Q: What are the two proteins, and what are their sequences?

A: The target is a DNA alkylation repair protein from Bacillota, and the sequence shown may be only one domain of it. The binder is a 65-residue minibinder.

Target sequence: MTCNEIISQLQAMSSEKHKANVIKLGIPEENSIGVSTTEIRALAKKIEKSQDLAYELWQSGYHEARLLAVLLFDKKKTTLEEVDTLMSDVVSWDLCDHLCKNLIVKMKDFDQLITLWITSQHTYKNGALLR

Starting binder sequence: QSFSFKPFNFRQLLFLYRFLLKEFEKYQKEYESGKNSDEILDKIKLLKKFADKAEEKIKEIEKQQ

Co-folded model of the target and the binder:
């Protein structure tokens, strides 16, 4: 399945109840489809893991596409740089929780990632900017 | 250390802190329920360390606000 086909399927699953729940998380309406996590997980089981496809879904900006994308990354192929990029886009607590539980804690670099993020400042690029 | 981090803003720090606390509490309850393994104890120690560091950073940033 292509990224556009997957997004079309997510849009076809939309419900007003679930869309209202996504908006309550602070997600702008234009990025809110309204698909339950149960349905997102069911769809993920039909899709082969792919770093490229997962990143395309993430880049769409749809909340539900990002939840799905997290499930399509292969933890053995996922780098520190990739996860740092994903985290920089996270704007809701549920997406942060989902990303951490389903990908980050399973990575060998978990300790390194958490340490780097906690020691980072809001506008911080790297250690050279602080020293 | 050529790797360049994206900005990690205060909102994302709060979300991460919430996750670390929830995970710590989960493993602490498992330990208290009788699932006493060295692996669970190691997870509790690690999660507490990170949660404490995140809390310290939050307080530091709040003083600057």
């Amino acid at each position: 399945m292509t990224c556009n086909e997957i997004i079309s399927q997510l849009q076809a699953m939309s419900s007003e109840k679930h869309k209202a729940n996504v908006i309550k998380l602070g997600i702008p309406e234009e990025n809110s489809i309204g698909v339950s996590t149960t349905e997102i997980r069911a769809l993920a089981k039909k899709i082969e893991k792919s770093q490229d496809l997962a990143y395309e879904l993430w880049q769409s900006g749809y909340h539900e596409a990002r939840l799905l994308a997290v499930l399509l990354f292969d933890k053995k192929k996922t780098t520190l740089e990739e996860v740092d990029t994903l985290m920089s886009d996270v704007v809701s607590w549920d997406l942060c929780d989902h990303l951490c539980k389903n990908l980050i804690v399973k990575m060998k670099d978990f300790d390194q990632l958490i340490t780097l993020w906690i020691t980072s400042q809001h506008t911080y690029k790297n250690g050279a900017l602080l020293r | 250390q050529s790797f360049s981090f994206k900005p990690f803003n205060f909102r994302q720090l709060l979300f991460l802190y919430r996750f670390l606390l929830k995970e710590f509490e989960k493993y602490q309850k498992e330990y208290e329920s009788g699932k006493n393994s060295d692996e669970i104890l190691d997870k509790i120690k690690l999660l507490k360390k990170f949660a404490d560091k995140a809390e310290e950073k939050i307080k530091e940033i709040e003083k600057q606000q």

Q: Where does the starting binder sit, and how solid is this picture?

A: It sits on a mostly helical face of the target. Target residues Met87, Trp93, Cys96, Cys100, Ile114, Trp117 and Ile118 offer a largely nonpolar surface, while Asp84, Asp97, Lys101 and Asp111 bring charge. The binder meets this face with an opening loop (Phe3, Phe5, Lys6, Phe8), a first helix (Arg11 to Lys22) and a second helix (Leu46 to Ala54). Nothing here has been tested at the bench: structures and outcomes alike are computed predictions.

Q: The starting design is the first template. What does p.Phe3Met do, in the binder's opening loop?

A: The candidate is about as likely to bind as the template, by the model, so the template stays. Phe3 lies against target residues Leu80, Glu81 and Asp84; Met3 keeps only Leu80. The lost contacts seem to matter little, perhaps because two of them are with acidic residues, which offer a nonpolar side chain little.

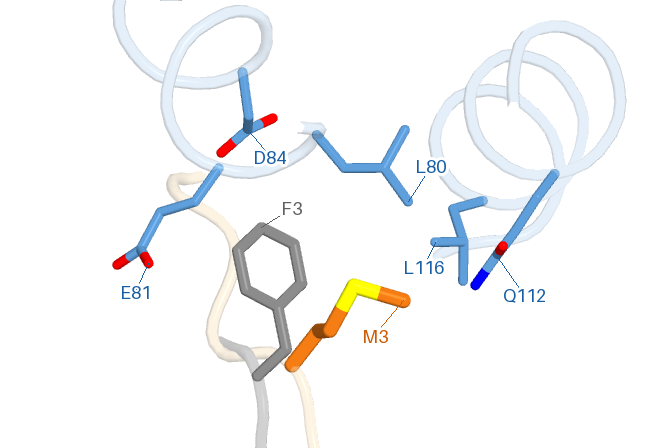
Close-up of p.Phe3Met, old side chain gray, new one orange, with target residues Leu80, Glu81, Asp84, Gln112 and Leu116 in blue. Each close-up shows one of several predicted models, with close polar atoms joined by dashes; the discussion ignores those that don't recur across predictions.

Q: And p.Phe3Ile, a branched side chain at the same position?

A: Again there is no real change in how likely binding is, by the model, and the template is kept. Ile3 touches target Glu81 but no longer Leu80 or Asp84. Met and Ile keep different neighbours yet rank alike, which suggests that this loop position carries little of the predicted binding.

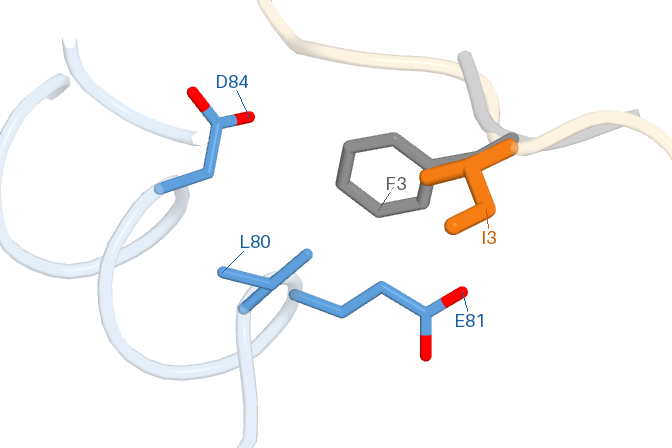
Close-up of p.Phe3Ile with target residues Leu80, Glu81 and Asp84.

Q: What about p.Leu16Pro, inside the first helix?

A: This candidate is far less likely to bind, by the model, and is set aside. Leu16 rests on target Ile114 and Trp117. With Pro16 the model no longer settles on a reliable placement for the binder, so there are no new contacts to compare. A likely reason is that proline disrupts the middle of a helix, harming more than one side chain's contacts.

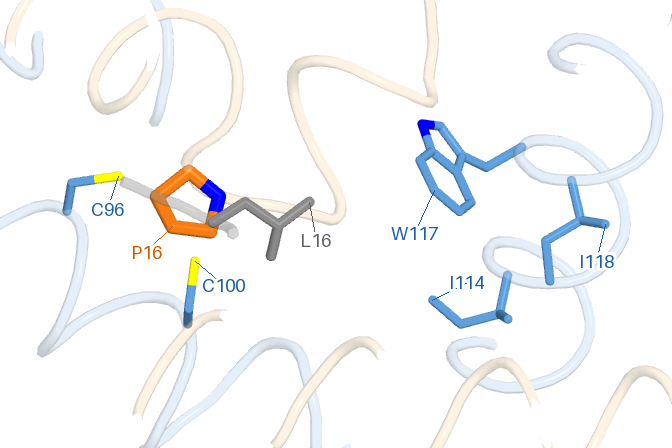
Close-up of p.Leu16Pro with target residues Cys96, Cys100, Ile114, Trp117 and Ile118.

Q: Next is p.Phe19Tyr, which adds a hydroxyl group to a ring on the first helix.

A: The model makes it less likely to bind, and the template does not change. The contacts don't explain why: Phe19 and Tyr19 both touch target Asp97, Cys100, Lys101 and Val105. The added polarity may be poorly accommodated there, but that is only an inference.

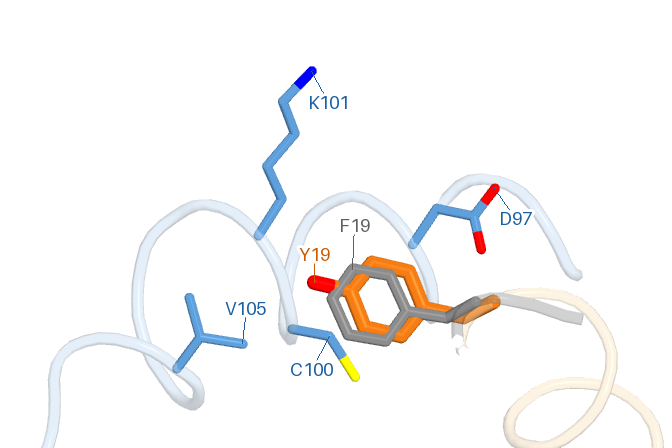
Close-up of p.Phe19Tyr with target residues Asp97, Cys100, Lys101 and Val105.

Q: How does p.Phe15Trp fare, with a larger aromatic side chain on the first helix?

A: It is more likely to bind, by the model, and becomes the new template. Phe15 touches target Val91, Ser92, Trp93 and Cys96; Trp15 keeps all four and adds Val90. The binder's pose also shifts, costing Phe3 its contact with Leu80 and the Gln12 side chain its hydrogen bond to the backbone of Ser88. The broader ring system probably covers this patch better, though the shift blurs the comparison.

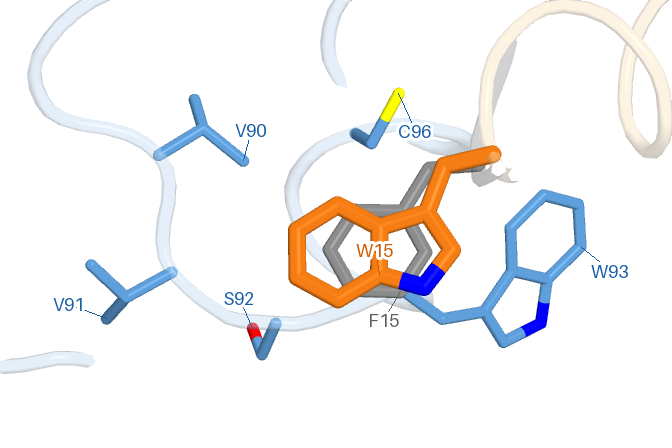
Close-up of p.Phe15Trp with target residues Val90, Val91, Ser92, Trp93 and Cys96.

Q: With Trp15 in the template, what does p.Leu16Phe do next door?

A: Binding becomes less likely, by the model, so Leu16 stays. Leu16 touches target Ile114 and Trp117, whereas Phe16 meets Cys100, Ile114 and Ile118. The ring gains neighbours but gives up Trp117, and binder Ala54 on the second helix loses Ile118. Perhaps the bulkier side chain crowds the space between the binder's helices and the target.

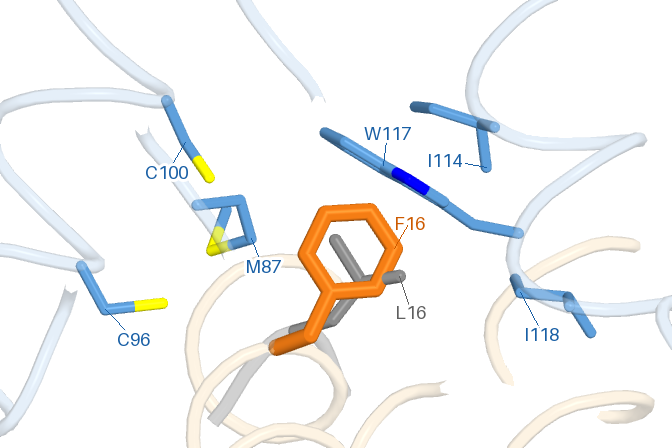
Close-up of p.Leu16Phe with target residues Met87, Cys96, Cys100, Ile114, Trp117 and Ile118.

Q: Two substitutions now come together on the first helix: p.Arg18Leu and p.Phe19Tyr.

A: The pair is far less likely to bind, by the model, and neither is carried forward. In the template, Arg18 lies against target Trp93, and Phe19 touches Asp97, Cys100 and Lys101. In the candidate the model finds no placement it can trust. Phe19Tyr alone is unfavorable in the earlier template, but Arg18Leu is never tried alone, so the blame cannot be divided.

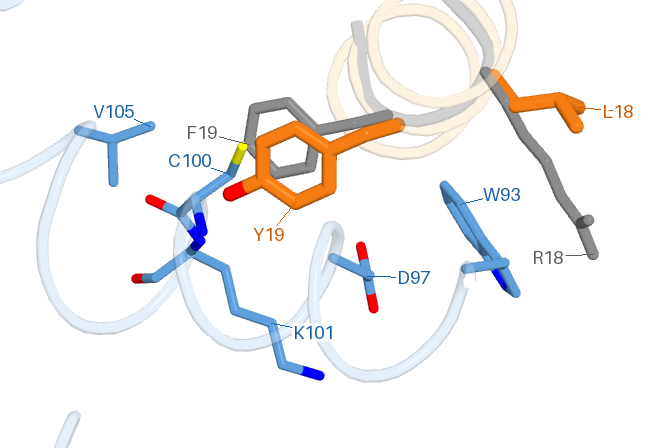
Close-up of p.Arg18Leu and p.Phe19Tyr, laid onto the earlier design's pose, with target residues Trp93, Asp97, Cys100, Lys101 and Val105.

Q: Another pair: p.Phe3Pro in the opening loop and p.Phe50Leu on the second helix.

A: Together they are more likely to bind, by the model, and both enter the template. Residue 3 has no lasting contact with the target before or after. Phe50 touches target Phe110, Asp111, Ile114 and Ile118, while Leu50 keeps only Phe110 and Ile114; Trp15 also loses Val90. Fewer contacts do not explain a gain. The smaller Leu50 may simply fit better, but the two substitutions are not separated, so neither earns the credit.

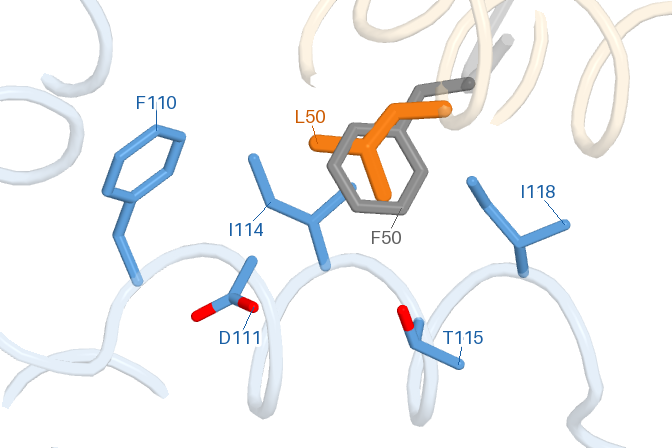
Close-up of p.Phe50Leu with target residues Phe110, Asp111, Ile114, Thr115 and Ile118.

Q: What does p.Gln64Asn do, near the end of the second helix?

A: It leaves the likelihood of binding about where it was, by the model, and the template keeps Gln64. Neither Gln64 nor Asn64 holds a steady contact with the target. Exchanging one polar amide side chain for a slightly shorter one probably has little to act on here.

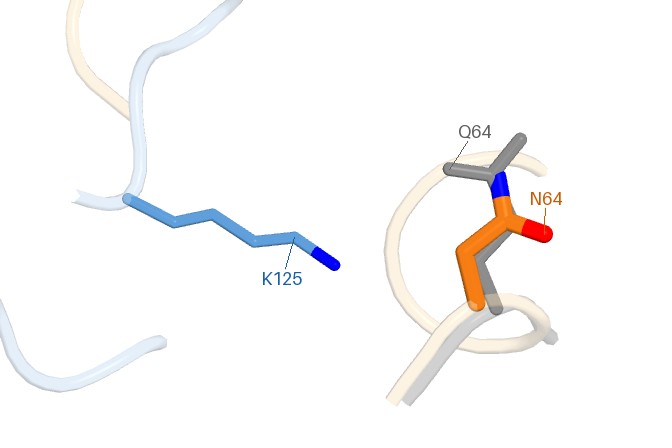
Close-up of p.Gln64Asn with target residue Lys125.

Q: Then p.Leu50Ala, which trims the side chain now at position 50.

A: The candidate is less likely to bind, by the model, and Leu50 remains. Leu50 rests on target Phe110 and Ile114; Ala50 makes only slight contact with Ile114 and Ile118. Elsewhere there are gains: Phe5 reaches Trp117, Gln12 bonds through its side chain to the backbone of Val90, and Trp15 regains Val90. These do not make up the difference, plausibly because alanine is too small to cover the nonpolar surface.

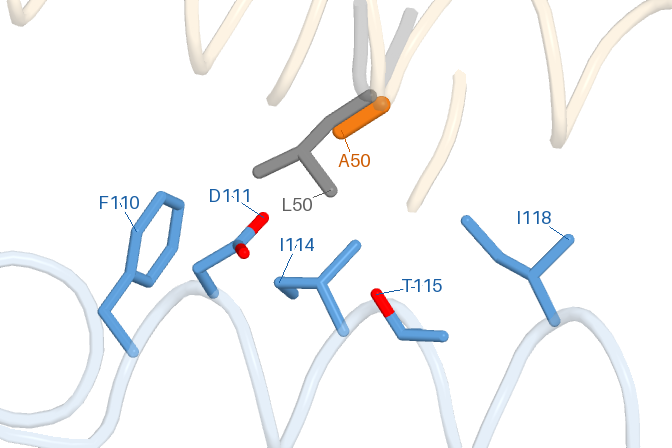
Close-up of p.Leu50Ala with target residues Phe110, Asp111, Ile114, Thr115 and Ile118.

Q: In the loop before the first helix, what about p.Phe8Leu?

A: It is more likely to bind, by the model, and is carried forward. Phe8 touches target Met87 and Trp117; Leu8 keeps Trp117 and gives up Met87. The backbone hydrogen bond from residue 8 to Tyr124 survives. Around it, Lys6 trades Ser88 for Asp84, Gln12 gains its side-chain bond to the backbone of Val90, and Trp15 touches Val90 again. A smaller nonpolar side chain may let its neighbours settle better.

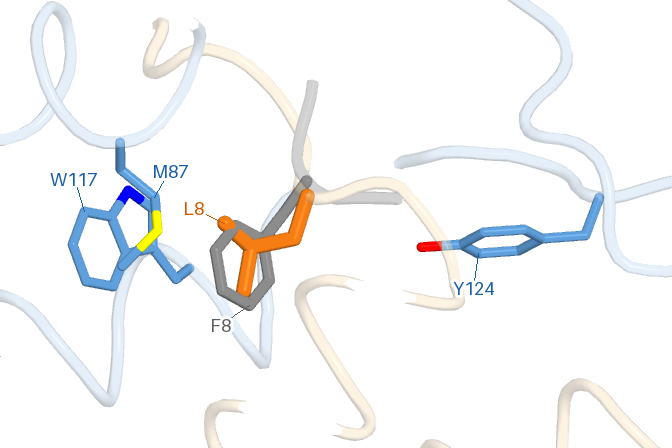
Close-up of p.Phe8Leu with target residues Met87, Trp117 and Tyr124.

Q: On the second helix, p.Lys57Gln removes a positive charge. What follows?

A: Binding is less likely, by the model, and Lys57 stays. Lys57 lies along target Ile118 and His122; Gln57 keeps His122 but swaps Ile118 for Gln121. The backbone bond of Leu8 moves from Tyr124 to Gln121, Phe10 loses Tyr124, and Trp15 loses Val90. The shorter Gln may no longer reach Ile118, though the wider rearrangement could matter as much.

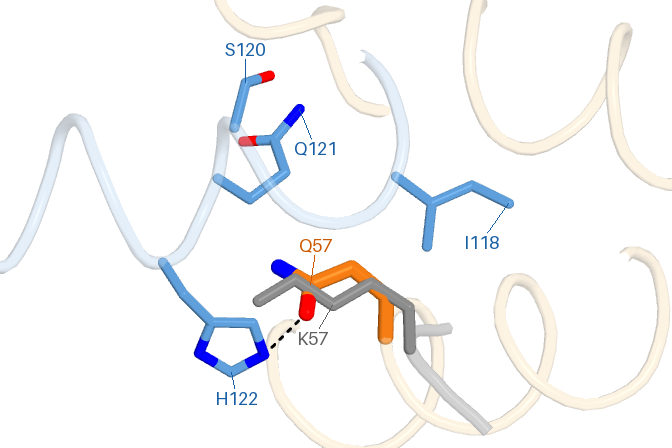
Close-up of p.Lys57Gln with target residues Ile118, Ser120, Gln121 and His122.

Q: And p.Lys6His, back in the opening loop?

A: The model sees almost no difference in how likely it is to bind, so the template is unchanged. The backbone of residue 6 keeps its hydrogen bond to target Asp84. His6 still touches Asp84, adds a side-chain hydrogen bond to it and also reaches Ser88, while Phe10 loses Tyr124. The new polar contact perhaps only replaces what the positively charged lysine already offers beside an acid.

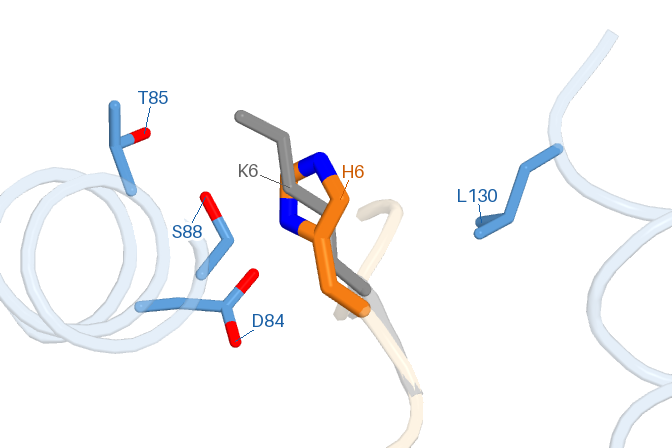
Close-up of p.Lys6His with target residues Asp84, Thr85, Ser88 and Leu130.

Q: What happens with p.Pro7Val, one residue along?

A: The candidate is less likely to bind, by the model, and Pro7 is retained. Pro7 rests on target His122 and Leu129, but Val7 touches Thr123 instead, and Lys57 loses His122 as well. Lys22 does move away from the like charge of target Lys101, without rescuing the result. Since valine is also nonpolar, losing those particular neighbours seems a likelier cause than a change in polarity.

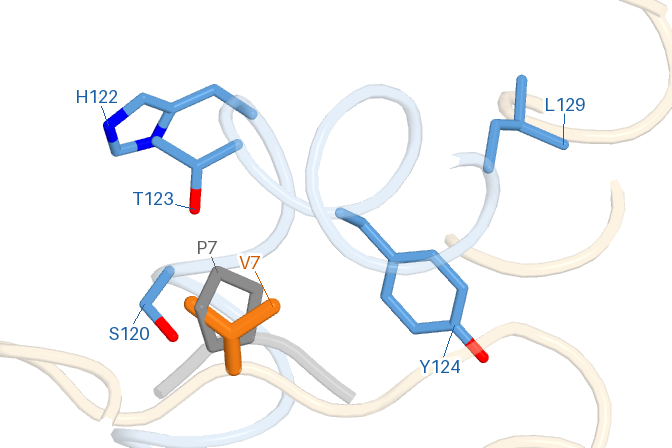
Close-up of p.Pro7Val with target residues Ser120, His122, Thr123, Tyr124 and Leu129.

Q: Position 8 again, now with a large aromatic: p.Leu8Trp.

A: This is less likely to bind, by the model, so Leu8 stays. Leu8 touches target Trp117 and its backbone bonds to Tyr124. Trp8 touches Met87, Trp117 and Thr123, but that backbone bond disappears. Phe5 also loses Leu80, and Pro7 loses His122. The side chain is probably too bulky for the loop to keep its place.

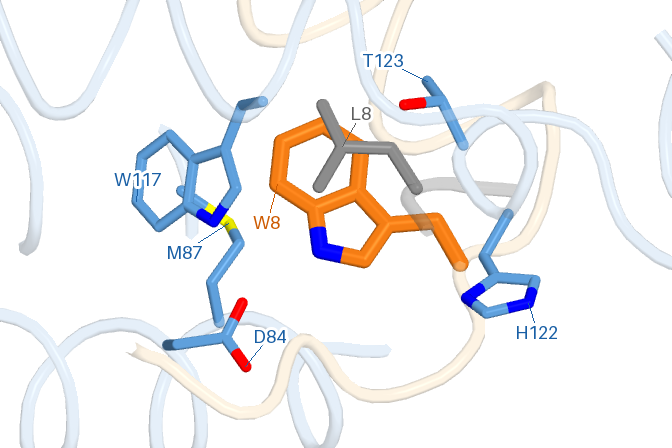
Close-up of p.Leu8Trp with target residues Asp84, Met87, Trp117, His122 and Thr123.

Q: At position 15, p.Trp15Asn replaces a large aromatic with a small polar side chain.

A: It is less likely to bind, by the model, and Trp15 is kept. Trp15 covers target Val90, Val91, Ser92, Trp93 and Cys96. Asn15 touches only Trp93 and Cys96, though its side chain gains a hydrogen bond to the backbone of Val91. The salt bridge between binder Lys49 and target Asp111 also goes. One polar bond probably cannot replace so much nonpolar coverage.

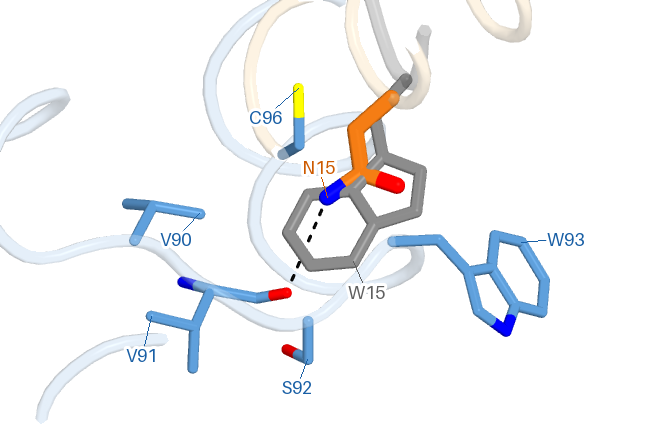
Close-up of p.Trp15Asn with target residues Val90, Val91, Ser92, Trp93 and Cys96.

Q: And p.Leu16Ala, which shortens the side chain beside it?

A: The candidate is far less likely to bind, by the model, and Leu16 stays in place. Leu16 rests on target Ile114; Ala16 only grazes Cys96. Lys6 loses Asp84 and Arg18 loses Trp93 too. Alanine is probably too small to fill the space that leucine occupies.

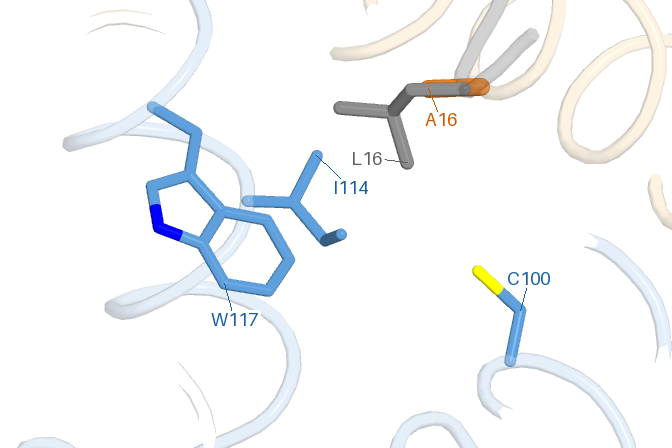
Close-up of p.Leu16Ala with target residues Cys100, Ile114 and Trp117.

Q: Which design stands at the end?

A: The best is the template carrying p.Phe3Pro, p.Phe8Leu, p.Phe15Trp and p.Phe50Leu. By the model, it is far more likely to bind than the starting design.

Final binder sequence: QSPSFKPLNFRQLLWLYRFLLKEFEKYQKEYESGKNSDEILDKIKLLKKLADKAEEKIKEIEKQQ

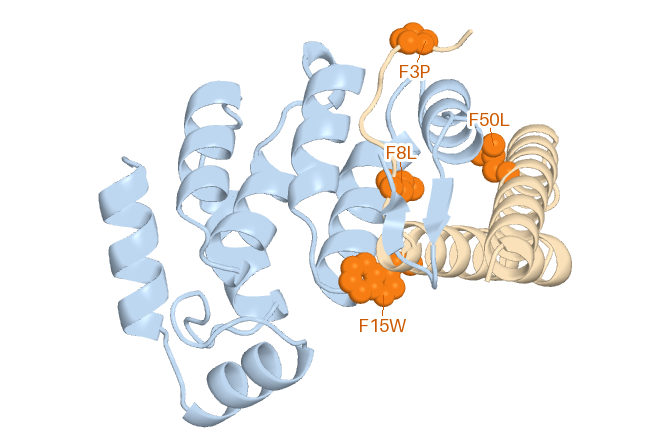
The whole final complex, target pale blue and binder pale orange, with the side chains that differ from the start as orange spheres.

Q: What does this target want from a binder?

A: The predictions favor nonpolar side chains of the right size along the first helix. Position 15 wants a broad aromatic: Trp ranks above Phe, and Asn falls below Trp. Position 16 wants Leu, since Phe, Ala and Pro all do worse. Position 19 favors Phe over Tyr, although the contacts do not show why.

On the second helix, Leu50 is better than Ala50 against target Phe110 and Ile114; its advantage over Phe is uncertain because that change arrives with Pro3. Lys57 is preferred to Gln. In the loop, position 8 favors Leu over both Phe and Trp, and Pro7 over Val. Positions 3, 6 and 64 tolerate the single substitutions tried.

The final model also pairs binder Lys22 with target Asp97 and Lys49 with Asp111. Those lysines are never substituted, so keeping them is a sensible default rather than a tested lesson. What to avoid is proline within the first helix, side chains too small to cover the nonpolar surface, and extra bulk at positions 8 and 16. Counting contacts is not enough either: some favored substitutions touch fewer target residues than the side chains they replace.